# Antibody Fv variants against a DUF1330 domain-containing protein

The starting design is an antibody Fv that finds no reliable seat on its target, a DUF1330 domain-containing protein from Chloroflexota. The target sequence may represent just one domain.

Target: MAARARTRVEYCTELVQVVWRGVPLVKGYMMIDTEVFDQEVFAEFAPKIVDAVQAHGGRFLMRGGTAEVIEGDWTPNRVVVMEFDSFERAQAFVRSTEYTSLNDLRSRCMRSSVVVVEGYDGPGS

Starting design: VH: QVELVQSGAEVKKPGESLKISCKGSGYTFSRFGIGWVRQAPGKGLEWMGEIDLRDSNIEYSPSFQGQVTISADKSISTAYLQWSSLKASDTAMYYCARLFFDFRTPAYWGQGTLVTVSS VL: DIALTQPASVSGSPGQSITISCTGTSSGFGNGRSLSWYQQHPGKAPKLMIYEASKRASGVSNRFSGSKSGNTASLTISGLQAEDEADYYCSSYVSSLGIQVFGGGTKLTVL

Predicted starting complex, target first:
């Protein structure tokens, strides 16, 4: 077993390859504010959207956590944020058959505002 | 429509065991949680715990941890609450409630099971 | 710890509006998504009246309304009727503890 010889050099090489291929390191986000009005239908939808997101390499970052309004007129209900490898990947997901096949189910249990947003890869502050 | 039917009233002595039931119908049993609520005579509602039938995870209120056992049999759409050794202070009305899928609101309630424990 | 505090009793006359308060001690209310109100008549199971702070359950009269401001929830009953005489409970799910918490209950008397 040669497990140790591989870890640090191979990791750095993989990071450089991603940069050199022109693949942006900037993530893509699908951001959703949802009002659920039918809990029975939502129970059918919920596992299917998890499967769809996973099939496209996405992951949930926020999934209906507590939200506090600090200012402004937006009153969020159920905030969901999903992260994808790029803006283009997030755009592809929202147009995919895995996602759009759930449109009828979604419309029977929720009303949503949905945006796809490009991430930021700059210094903090 | 969603209906929860509980087992009948029980009269028991201290030290006896008891298992009461809550049968759900009109919905997919394995998609929702079932909670148990105690109401002692003349008192308010106390949350005992819940079972999430999606993954069979059980959460107990700290006051009831180790005092009761919550379980379910998905094949007959039935949740259970049981004691290994009843006390007089277990005399109460016991309700089951089916939770909403999101945010766990106890939305549909059984009719209640009166448990009387007296020597 | 989340403790939900309700007045022990409130009263009103037929046709009046009354409000029952429910005060939490922490951010356990959040934006009110698990905040609910129950009506219980003597000898009966609790009935869900309001969920998610302000949404009426199916079949509940529009005389019942719920609201939340900060750590205080309110159940308002307008056009008070004799059959509204019951015990009322607020409840919230505390996700950090994995439990529901009920308020102590408020007895509504209609004079």
């Amino acid at each position: 077993m040669a497990a140790r010889a591989r870890t640090r050099v191979e990791y750095c090489t993989e990071l450089v390859q991603v940069v050199w291929r022109g693949v942006p390191l900037v993530k893509g986000y699908m951001m959703i504010d949802t009002e659920v009005f039918d809990q029975e239908v939502f129970a059918e939808f919920a596992p299917k959207i998890v499967d769809a997101v996973q099939a496209h390499g996405g992951r949930f970052l926020m999934r209906g956590g507590t939200a506090e309004v600090i200012e402004g007129d937006w009153t969020p209900n159920r905030v969901v944020v999903m992260e994808f490898d790029s803006f283009e990947r997030a755009q592809a997901f929202v147009r995919s058959t895995e996602y759009t096949s759930l449109n009828d189910l979604r419309s029977r249990c929720m009303r949503s505002s949905v945006v796809v947003v490009e991430g930021y890869d700059g210094p903090g502050s | 429509q969603v209906e929860l039917v509980q087992s009948g009233a029980e009269v028991k002595k201290p030290g006896e065991s008891l298992k009461i039931s809550c049968k759900g119908s009109g919905y997919t049993f394995s998609r929702f949680g079932i909670g148990w609520v105690r109401q002692a005579p003349g008192k308010g509602l106390e949350w005992m715990g819940e079972i999430d039938l999606r993954d069979s995870n059980i959460e107990y209120s700290p006051s009831f941890q180790g005092q009761v056992t919550i379980s379910a049999d998905k094949s007959i759409s039935t949740a259970y609450l049981q004691w290994s050794s009843l006390k007089a202070s277990d005399t109460a009305m016991y309700y089951c409630a089916r939770l909403f899928f999101d945010f766990r609101t106890p939305a549909y309630w059984g009719q209640g099971t009166l448990v009387t424990v007296s020597s | 710890d989340i403790a939900l505090t309700q007045p022990a009793s409130v009263s009103g006359s037929p046709g009046q509006s009354i409000t029952i308060s429910c005060t939490g001690t922490s951010s356990g209310f959040g934006n009110g998504r698990s905040l609910s109100w129950y009506q219980q008549h003597p000898g009966k199971a609790p009935k869900l009246m309001i969920y998610e702070a302000s949404k009426r359950a199916s079949g509940v009269s529009n005389r019942f309304s719920g609201s939340k401001s900060g750590n205080t929830a309110s159940l308002t009953i307008s056009g008070l009727q004799a059959e509204d005489e019951a015990d009322y409970y607020c409840s919230s799910y505390v996700s950090s503890l994995g439990i529901q918490v009920f308020g102590g209950g408020t007895k509504l008397t209609v004079l």

All complexes here are modelled, and all binding outcomes are predictions rather than measurements. Numbering runs sequentially along each chain, not by an antibody scheme. Each trial mutates the baseline, meaning the best design so far.

## Trial 1: heavy-chain Phe101 to Ile, light-chain Ser34 to Tyr

Heavy-chain Phe101 to Ile with light-chain Ser34 to Tyr likely makes a tighter binder than the starting baseline. The Fv now takes a defined position. In CDR-H3, Ile101 hydrogen-bonds through its backbone to target Gln39 and rests against Phe42 and Ala43, a nonpolar helical patch suited to its branched side chain. In CDR-L1, Tyr34 lies against target Thr66. Their contributions cannot be separated, and both mutations carry forward.

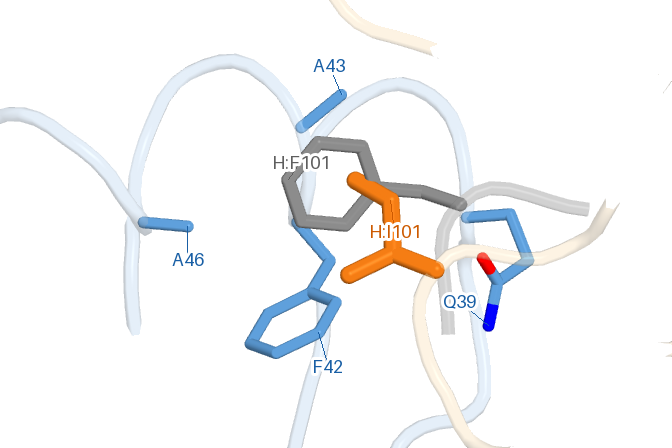
Heavy-chain Phe101 to Ile, with the old side chain gray, the new one orange, and target Gln39, Phe42, Ala43 and Ala46 blue. Throughout, dashed lines are the polar contacts of just the one model drawn; the text counts only contacts that most of the models share.

## Trial 2: light-chain Tyr34 to Asn

Light-chain Tyr34 to Asn versus the baseline: predicted better. Asn gives up the packing against target Thr66 and finds no lasting partner. Heavy-chain Phe103 also leaves target Gly64, and light-chain Arg33 loses its hydrogen bond to the backbone of target Asn77. These losses do not explain the gain, though the rigid ring may have fitted awkwardly beside the target loop. Asn34 joins the baseline.

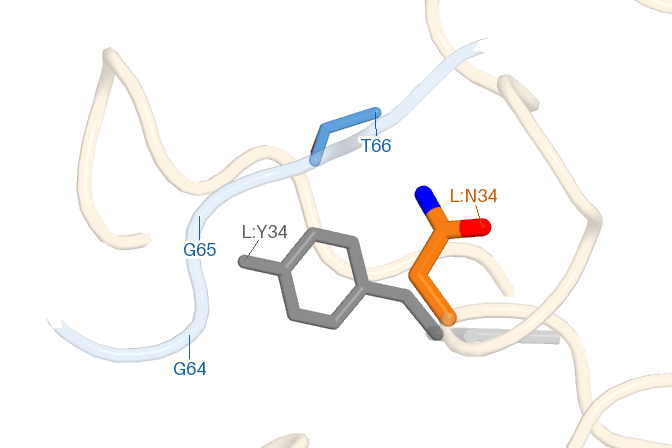
Light-chain Tyr34 to Asn beside target Gly64, Gly65 and Thr66.

## Trial 3: heavy-chain Arg104 to Asn

Heavy-chain Arg104 to Asn is predicted to weaken binding. Neither residue steadily contacts the target, so the effect probably passes through the shape of CDR-H3. Heavy-chain Asp102 leaves target Val36 for a salt bridge with Arg78, and light-chain Arg33 gains a hydrogen bond to the backbone of target Gly64. Meanwhile, target Gln39 loses its packing with heavy-chain Phe32 and its bond to the heavy-chain Ile101 backbone. Arg104 stays.

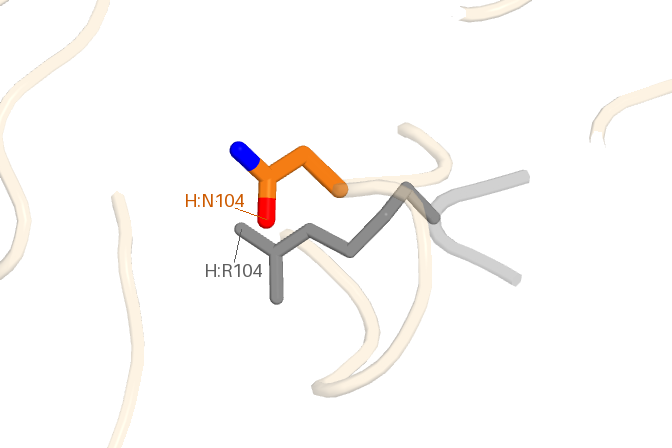
Heavy-chain Arg104 to Asn, with no target residue near enough to draw.

## Trial 4: heavy-chain Phe100 to Ala, light-chain Phe29 to Asp

Heavy-chain Phe100 to Ala with light-chain Phe29 to Asp likely gives a looser binder than the baseline. The Phe100 ring leans on target Gln39, which the small Ala hardly reaches. Asp29 loses the faint contact Phe29 has with target Thr66, and light-chain Arg33 stops bonding to the backbone of target Pro76. Removing either ring could be responsible. Neither mutation is kept.

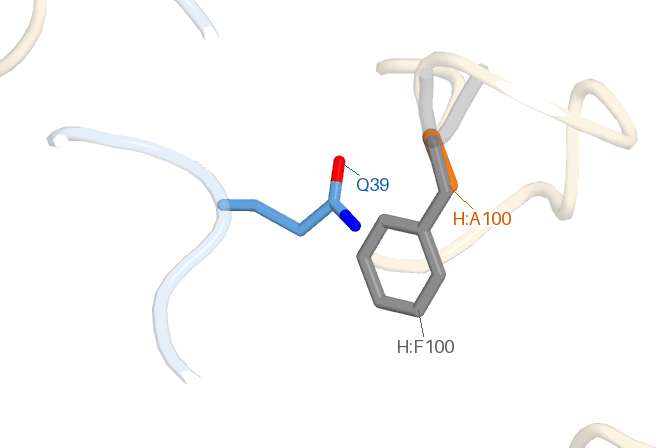
Heavy-chain Phe100 to Ala beside target Gln39.

## Trial 5: heavy-chain Arg98 to Asn, light-chain Phe29 to His

Heavy-chain Arg98 to Asn with light-chain Phe29 to His, against the baseline: predicted far worse. The variant cannot be placed reliably on the target. In the baseline, Arg98 of CDR-H3 forms a salt bridge with target Glu40, which neutral Asn cannot supply. That is a plausible cause, although Phe29, while only grazing target Thr66, may help shape CDR-L1. The baseline stands.

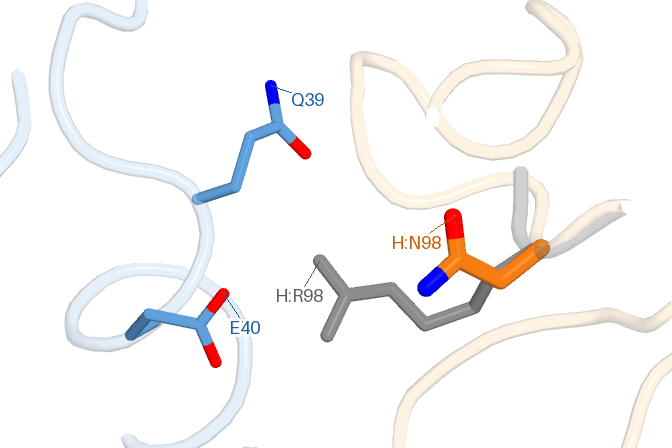
Heavy-chain Arg98 to Asn, laid onto the earlier design's pose, with target Gln39 and Glu40.

## Trial 6: heavy-chain Ile101 to Tyr

Heavy-chain Ile101 to Tyr is predicted to weaken binding greatly. Tyr keeps the contacts Ile makes and also reaches target Ala46, but its neighbours rearrange. Heavy-chain Phe32 comes off target Gln39. Heavy-chain Asp102 trades target Val36 and Gln39 for packing against Phe42 and a salt bridge with Arg78. The larger ring appears to fit only at the expense of surrounding interactions. Ile101 stays.

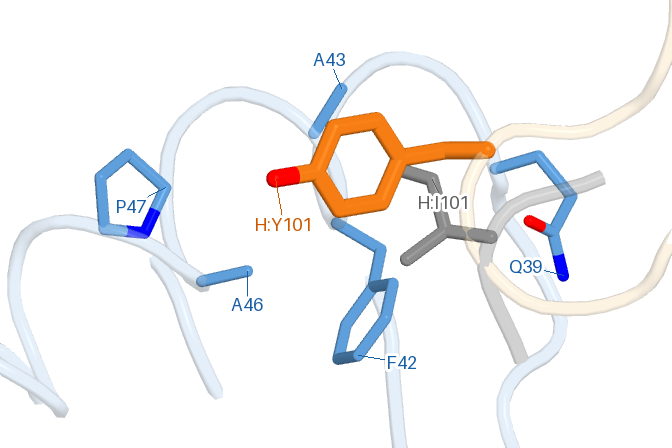
Heavy-chain Ile101 to Tyr with target Gln39, Phe42, Ala43, Ala46 and Pro47.

## Trial 7: light-chain Gly28 to Asp and Ser95 to Tyr

Light-chain Gly28 to Asp and Ser95 to Tyr likely make a much looser binder than the baseline. Both original residues just brush target Thr66. Tyr95, in CDR-L3, presses against it and hydrogen-bonds to the backbone of target Gly64. However, Asp28 holds no contact, and light-chain Arg33 loses its bond to the backbone of target Pro76. Losing a flexible glycine or adding a nearby ring may distort CDR-L1. Both mutations are dropped.

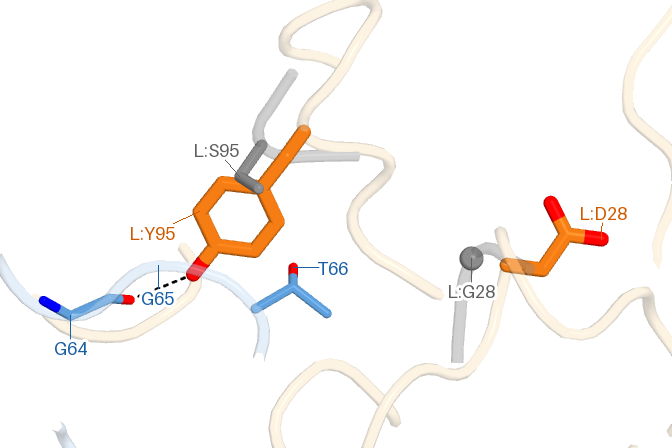
Light-chain Ser95 to Tyr and Gly28 to Asp with target Gly64, Gly65 and Thr66.

## Trial 8: heavy-chain Arg98 to Lys and Phe100 to Tyr

Heavy-chain Arg98 to Lys and Phe100 to Tyr versus the baseline: predicted far worse. Both changes look conservative, since Lys still pairs with target Glu40 and Tyr still meets target Gln39. Yet Gln39 loses its hydrogen bonds to heavy-chain Ile101 and Asp102, the latter again shifting from target Val36 to Arg78. Light-chain Arg33 also approaches target Arg78, bringing like charges together. The cost seems to lie in these indirect changes, and the baseline is retained.

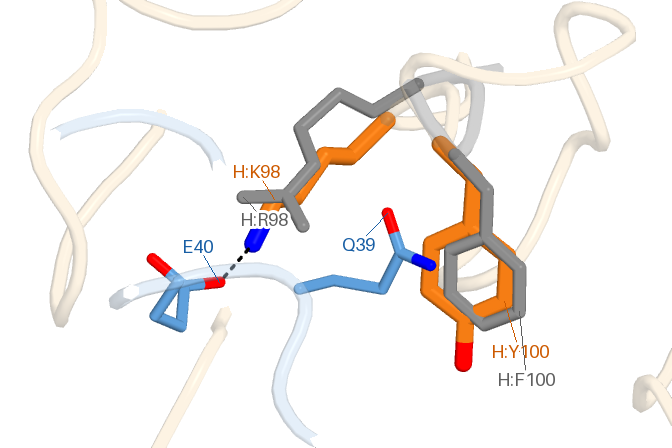
Heavy-chain Arg98 to Lys and Phe100 to Tyr with target Gln39 and Glu40.

## Trial 9: heavy-chain Arg31 to Met, light-chain Asn34 to Thr

Heavy-chain Arg31 to Met with light-chain Asn34 to Thr is predicted to weaken binding sharply. No dependable arrangement of the complex emerges. In the baseline, Arg31 of CDR-H1 lies along target Ala43 and Glu44, where its positive charge may suit the acidic surface. Asn34 has no stable contact to lose, but branched Thr could disturb its loop. The cause remains unresolved, and neither mutation is kept.

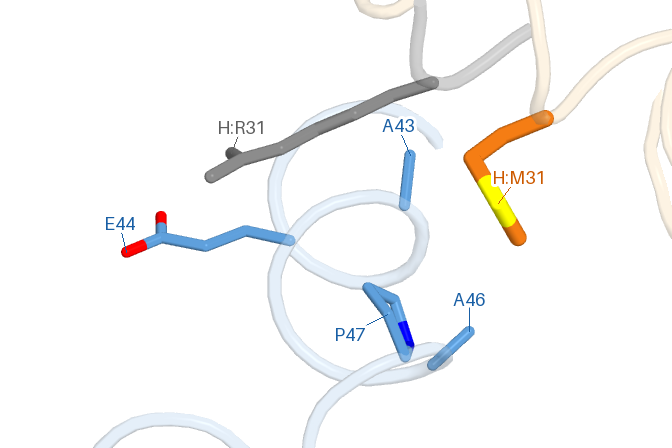
Heavy-chain Arg31 to Met with target Ala43, Glu44, Ala46 and Pro47.

## Trial 10: light-chain Gly30 to Phe and Asn34 to Met

Light-chain Gly30 to Phe and Asn34 to Met likely loosen binding relative to the baseline. Gly30 skims target Thr66, Ala67 and Glu68, whereas neither new residue settles against the target. Light-chain Asn31 gains packing with target Thr66 but loses its backbone pairing with Ala67. Light-chain Arg33 loses a hydrogen bond to target Asn77, and heavy-chain Asp102 leaves target Val36. Glycine may be what lets CDR-L1 approach closely. The baseline is unchanged.

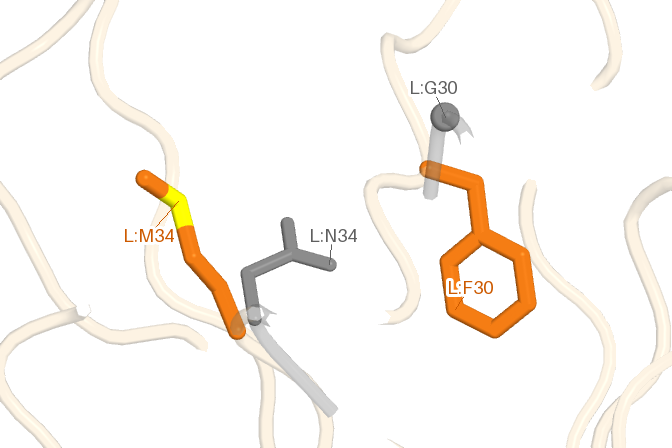
Light-chain Gly30 to Phe and Asn34 to Met, with the old binder laid onto the new pose and no target residue near enough to draw.

## Trial 11: heavy-chain Arg98 to Ser and Ile101 to Val

Heavy-chain Arg98 to Ser and Ile101 to Val, against the baseline: predicted far worse. The Fv's placement becomes uncertain. Ser cannot form the salt bridge with target Glu40, and Val offers less nonpolar surface to target Phe42 and Ala43. The lost charge is the bigger chemical change, but either mutation could contribute. Both are dropped.

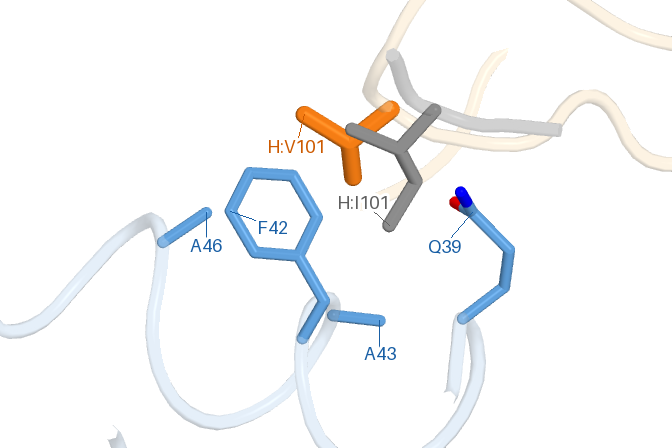
Heavy-chain Ile101 to Val with target Gln39, Phe42, Ala43 and Ala46.

## Trial 12: light-chain Asn34 to Arg

Light-chain Asn34 to Arg is predicted to strengthen binding. Where Asn has no regular partner, Arg hydrogen-bonds to target Thr66 and to the backbone of target Gly64. Glycine leaves a loop's backbone accessible, and a long, flexible side chain tipped with hydrogen-bond donors is well suited to reach it. These bonds probably account for the gain. Arg34 joins the baseline.

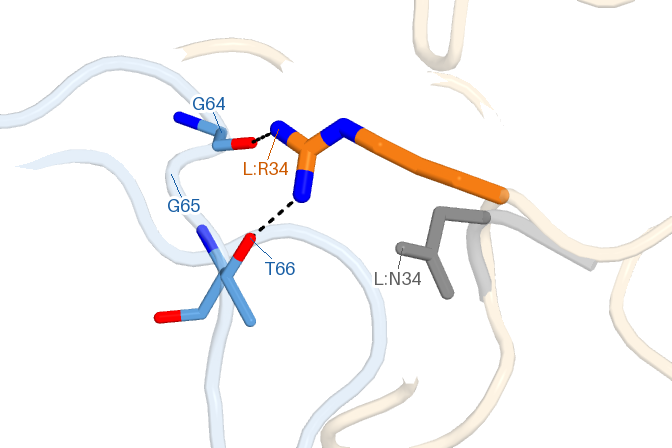
Light-chain Asn34 to Arg beside target Gly64, Gly65 and Thr66.

## Trial 13: heavy-chain Arg98 to Ala and Phe103 to Asn

Heavy-chain Arg98 to Ala and Phe103 to Asn likely make a far looser binder than the baseline. The salt bridge to target Glu40 disappears, as does the ring's packing against target Arg78, and Asn103 only grazes target Gln39. Heavy-chain Phe32 and Ile101 lose their contacts with Gln39, and light-chain Arg33 releases the backbone of target Pro76. New contacts apparently fail to compensate: heavy-chain Tyr108 bonds to target Glu40, and heavy-chain Asp102 meets target Phe42 and pairs with Arg78. Neither mutation is kept.

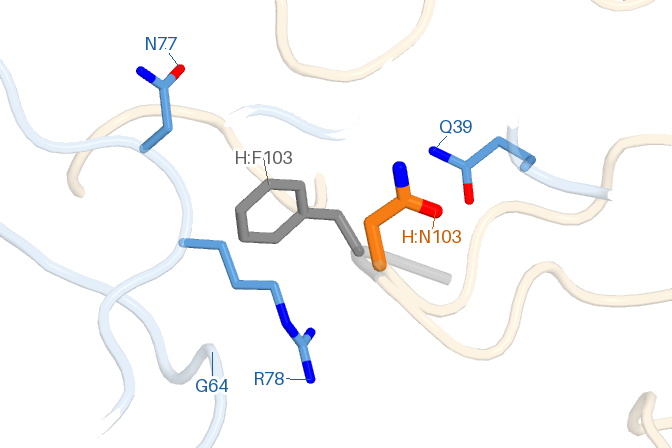
Heavy-chain Phe103 to Asn with target Gln39, Gly64, Asn77 and Arg78.

## Trial 14: heavy-chain Arg98 to Glu and Phe100 to Ala

Heavy-chain Arg98 to Glu and Phe100 to Ala versus the baseline: predicted far worse. The variant has no trustworthy position on the target. Glu would face target Glu40 with a like charge, presumably turning attraction into repulsion, while Ala removes the ring that rests on target Gln39. The baseline stands.

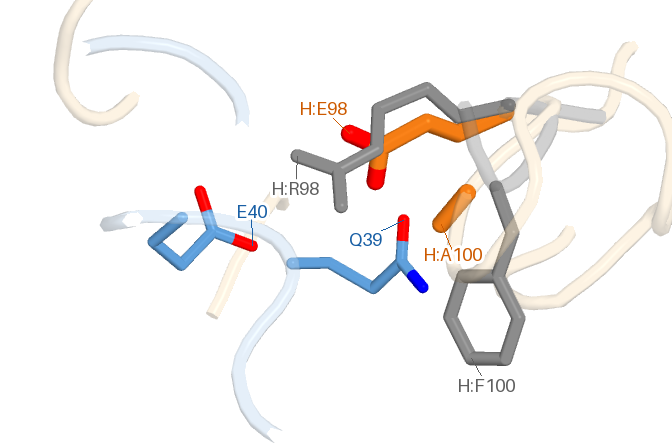
Heavy-chain Arg98 to Glu and Phe100 to Ala, laid onto the earlier design's pose, with target Gln39 and Glu40.

## Final design: heavy-chain Phe101 to Ile, light-chain Ser34 to Arg

The trial 12 variant ranks highest in the series. It is predicted to bind far better than the start, with moderate confidence in its modelled interface.

Final design: VH: QVELVQSGAEVKKPGESLKISCKGSGYTFSRFGIGWVRQAPGKGLEWMGEIDLRDSNIEYSPSFQGQVTISADKSISTAYLQWSSLKASDTAMYYCARLFIDFRTPAYWGQGTLVTVSS VL: DIALTQPASVSGSPGQSITISCTGTSSGFGNGRRLSWYQQHPGKAPKLMIYEASKRASGVSNRFSGSKSGNTASLTISGLQAEDEADYYCSSYVSSLGIQVFGGGTKLTVL

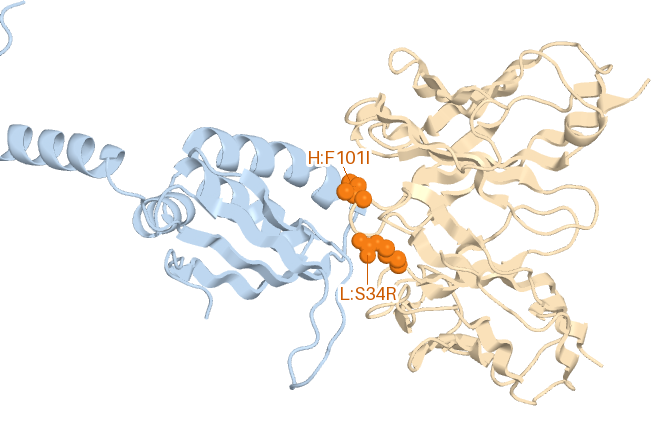
The whole final complex, with the target pale blue, the binder pale orange and the side chains that differ from the start as orange spheres.

## What this target wants from a binder

On the target helix, the predictions favor heavy-chain packing supported by complementary charge. Ile101 supplies a branched aliphatic side chain for target Phe42 and Ala43, while heavy-chain Arg31 also meets Ala43. The heavy-chain Phe32 and Phe100 rings lie against target Gln39, which hydrogen-bonds to heavy-chain Asp102 and the Ile101 backbone. Heavy-chain Arg98 pairs with target Glu40. Every variant replacing this arginine ranks far worse, though each carries a second mutation.

On the target loops, the predictions favor light-chain hydrogen bonding, much of it to backbone. Arg34 reaches target Gly64 and Thr66, Asn31 engages target Ala67, Val69 and Pro76, and Arg33 holds target Pro76 and Asn77. On the strands, light-chain Lys55 pairs with target Glu35, and heavy-chain Phe103 rests against target Arg78.

The predictions disfavor Tyr at heavy-chain 101 and Asn at heavy-chain 104. Paired mutations suggest, less firmly, keeping light-chain Gly28, Phe29 and Gly30 and the rings at heavy-chain 100 and 103. An added contact is no guarantee of improvement: every variant that gains the salt bridge from heavy-chain Asp102 to target Arg78 also loses hydrogen bonding to target Gln39 and ranks lower. The predictions favor keeping the network around Gln39 intact.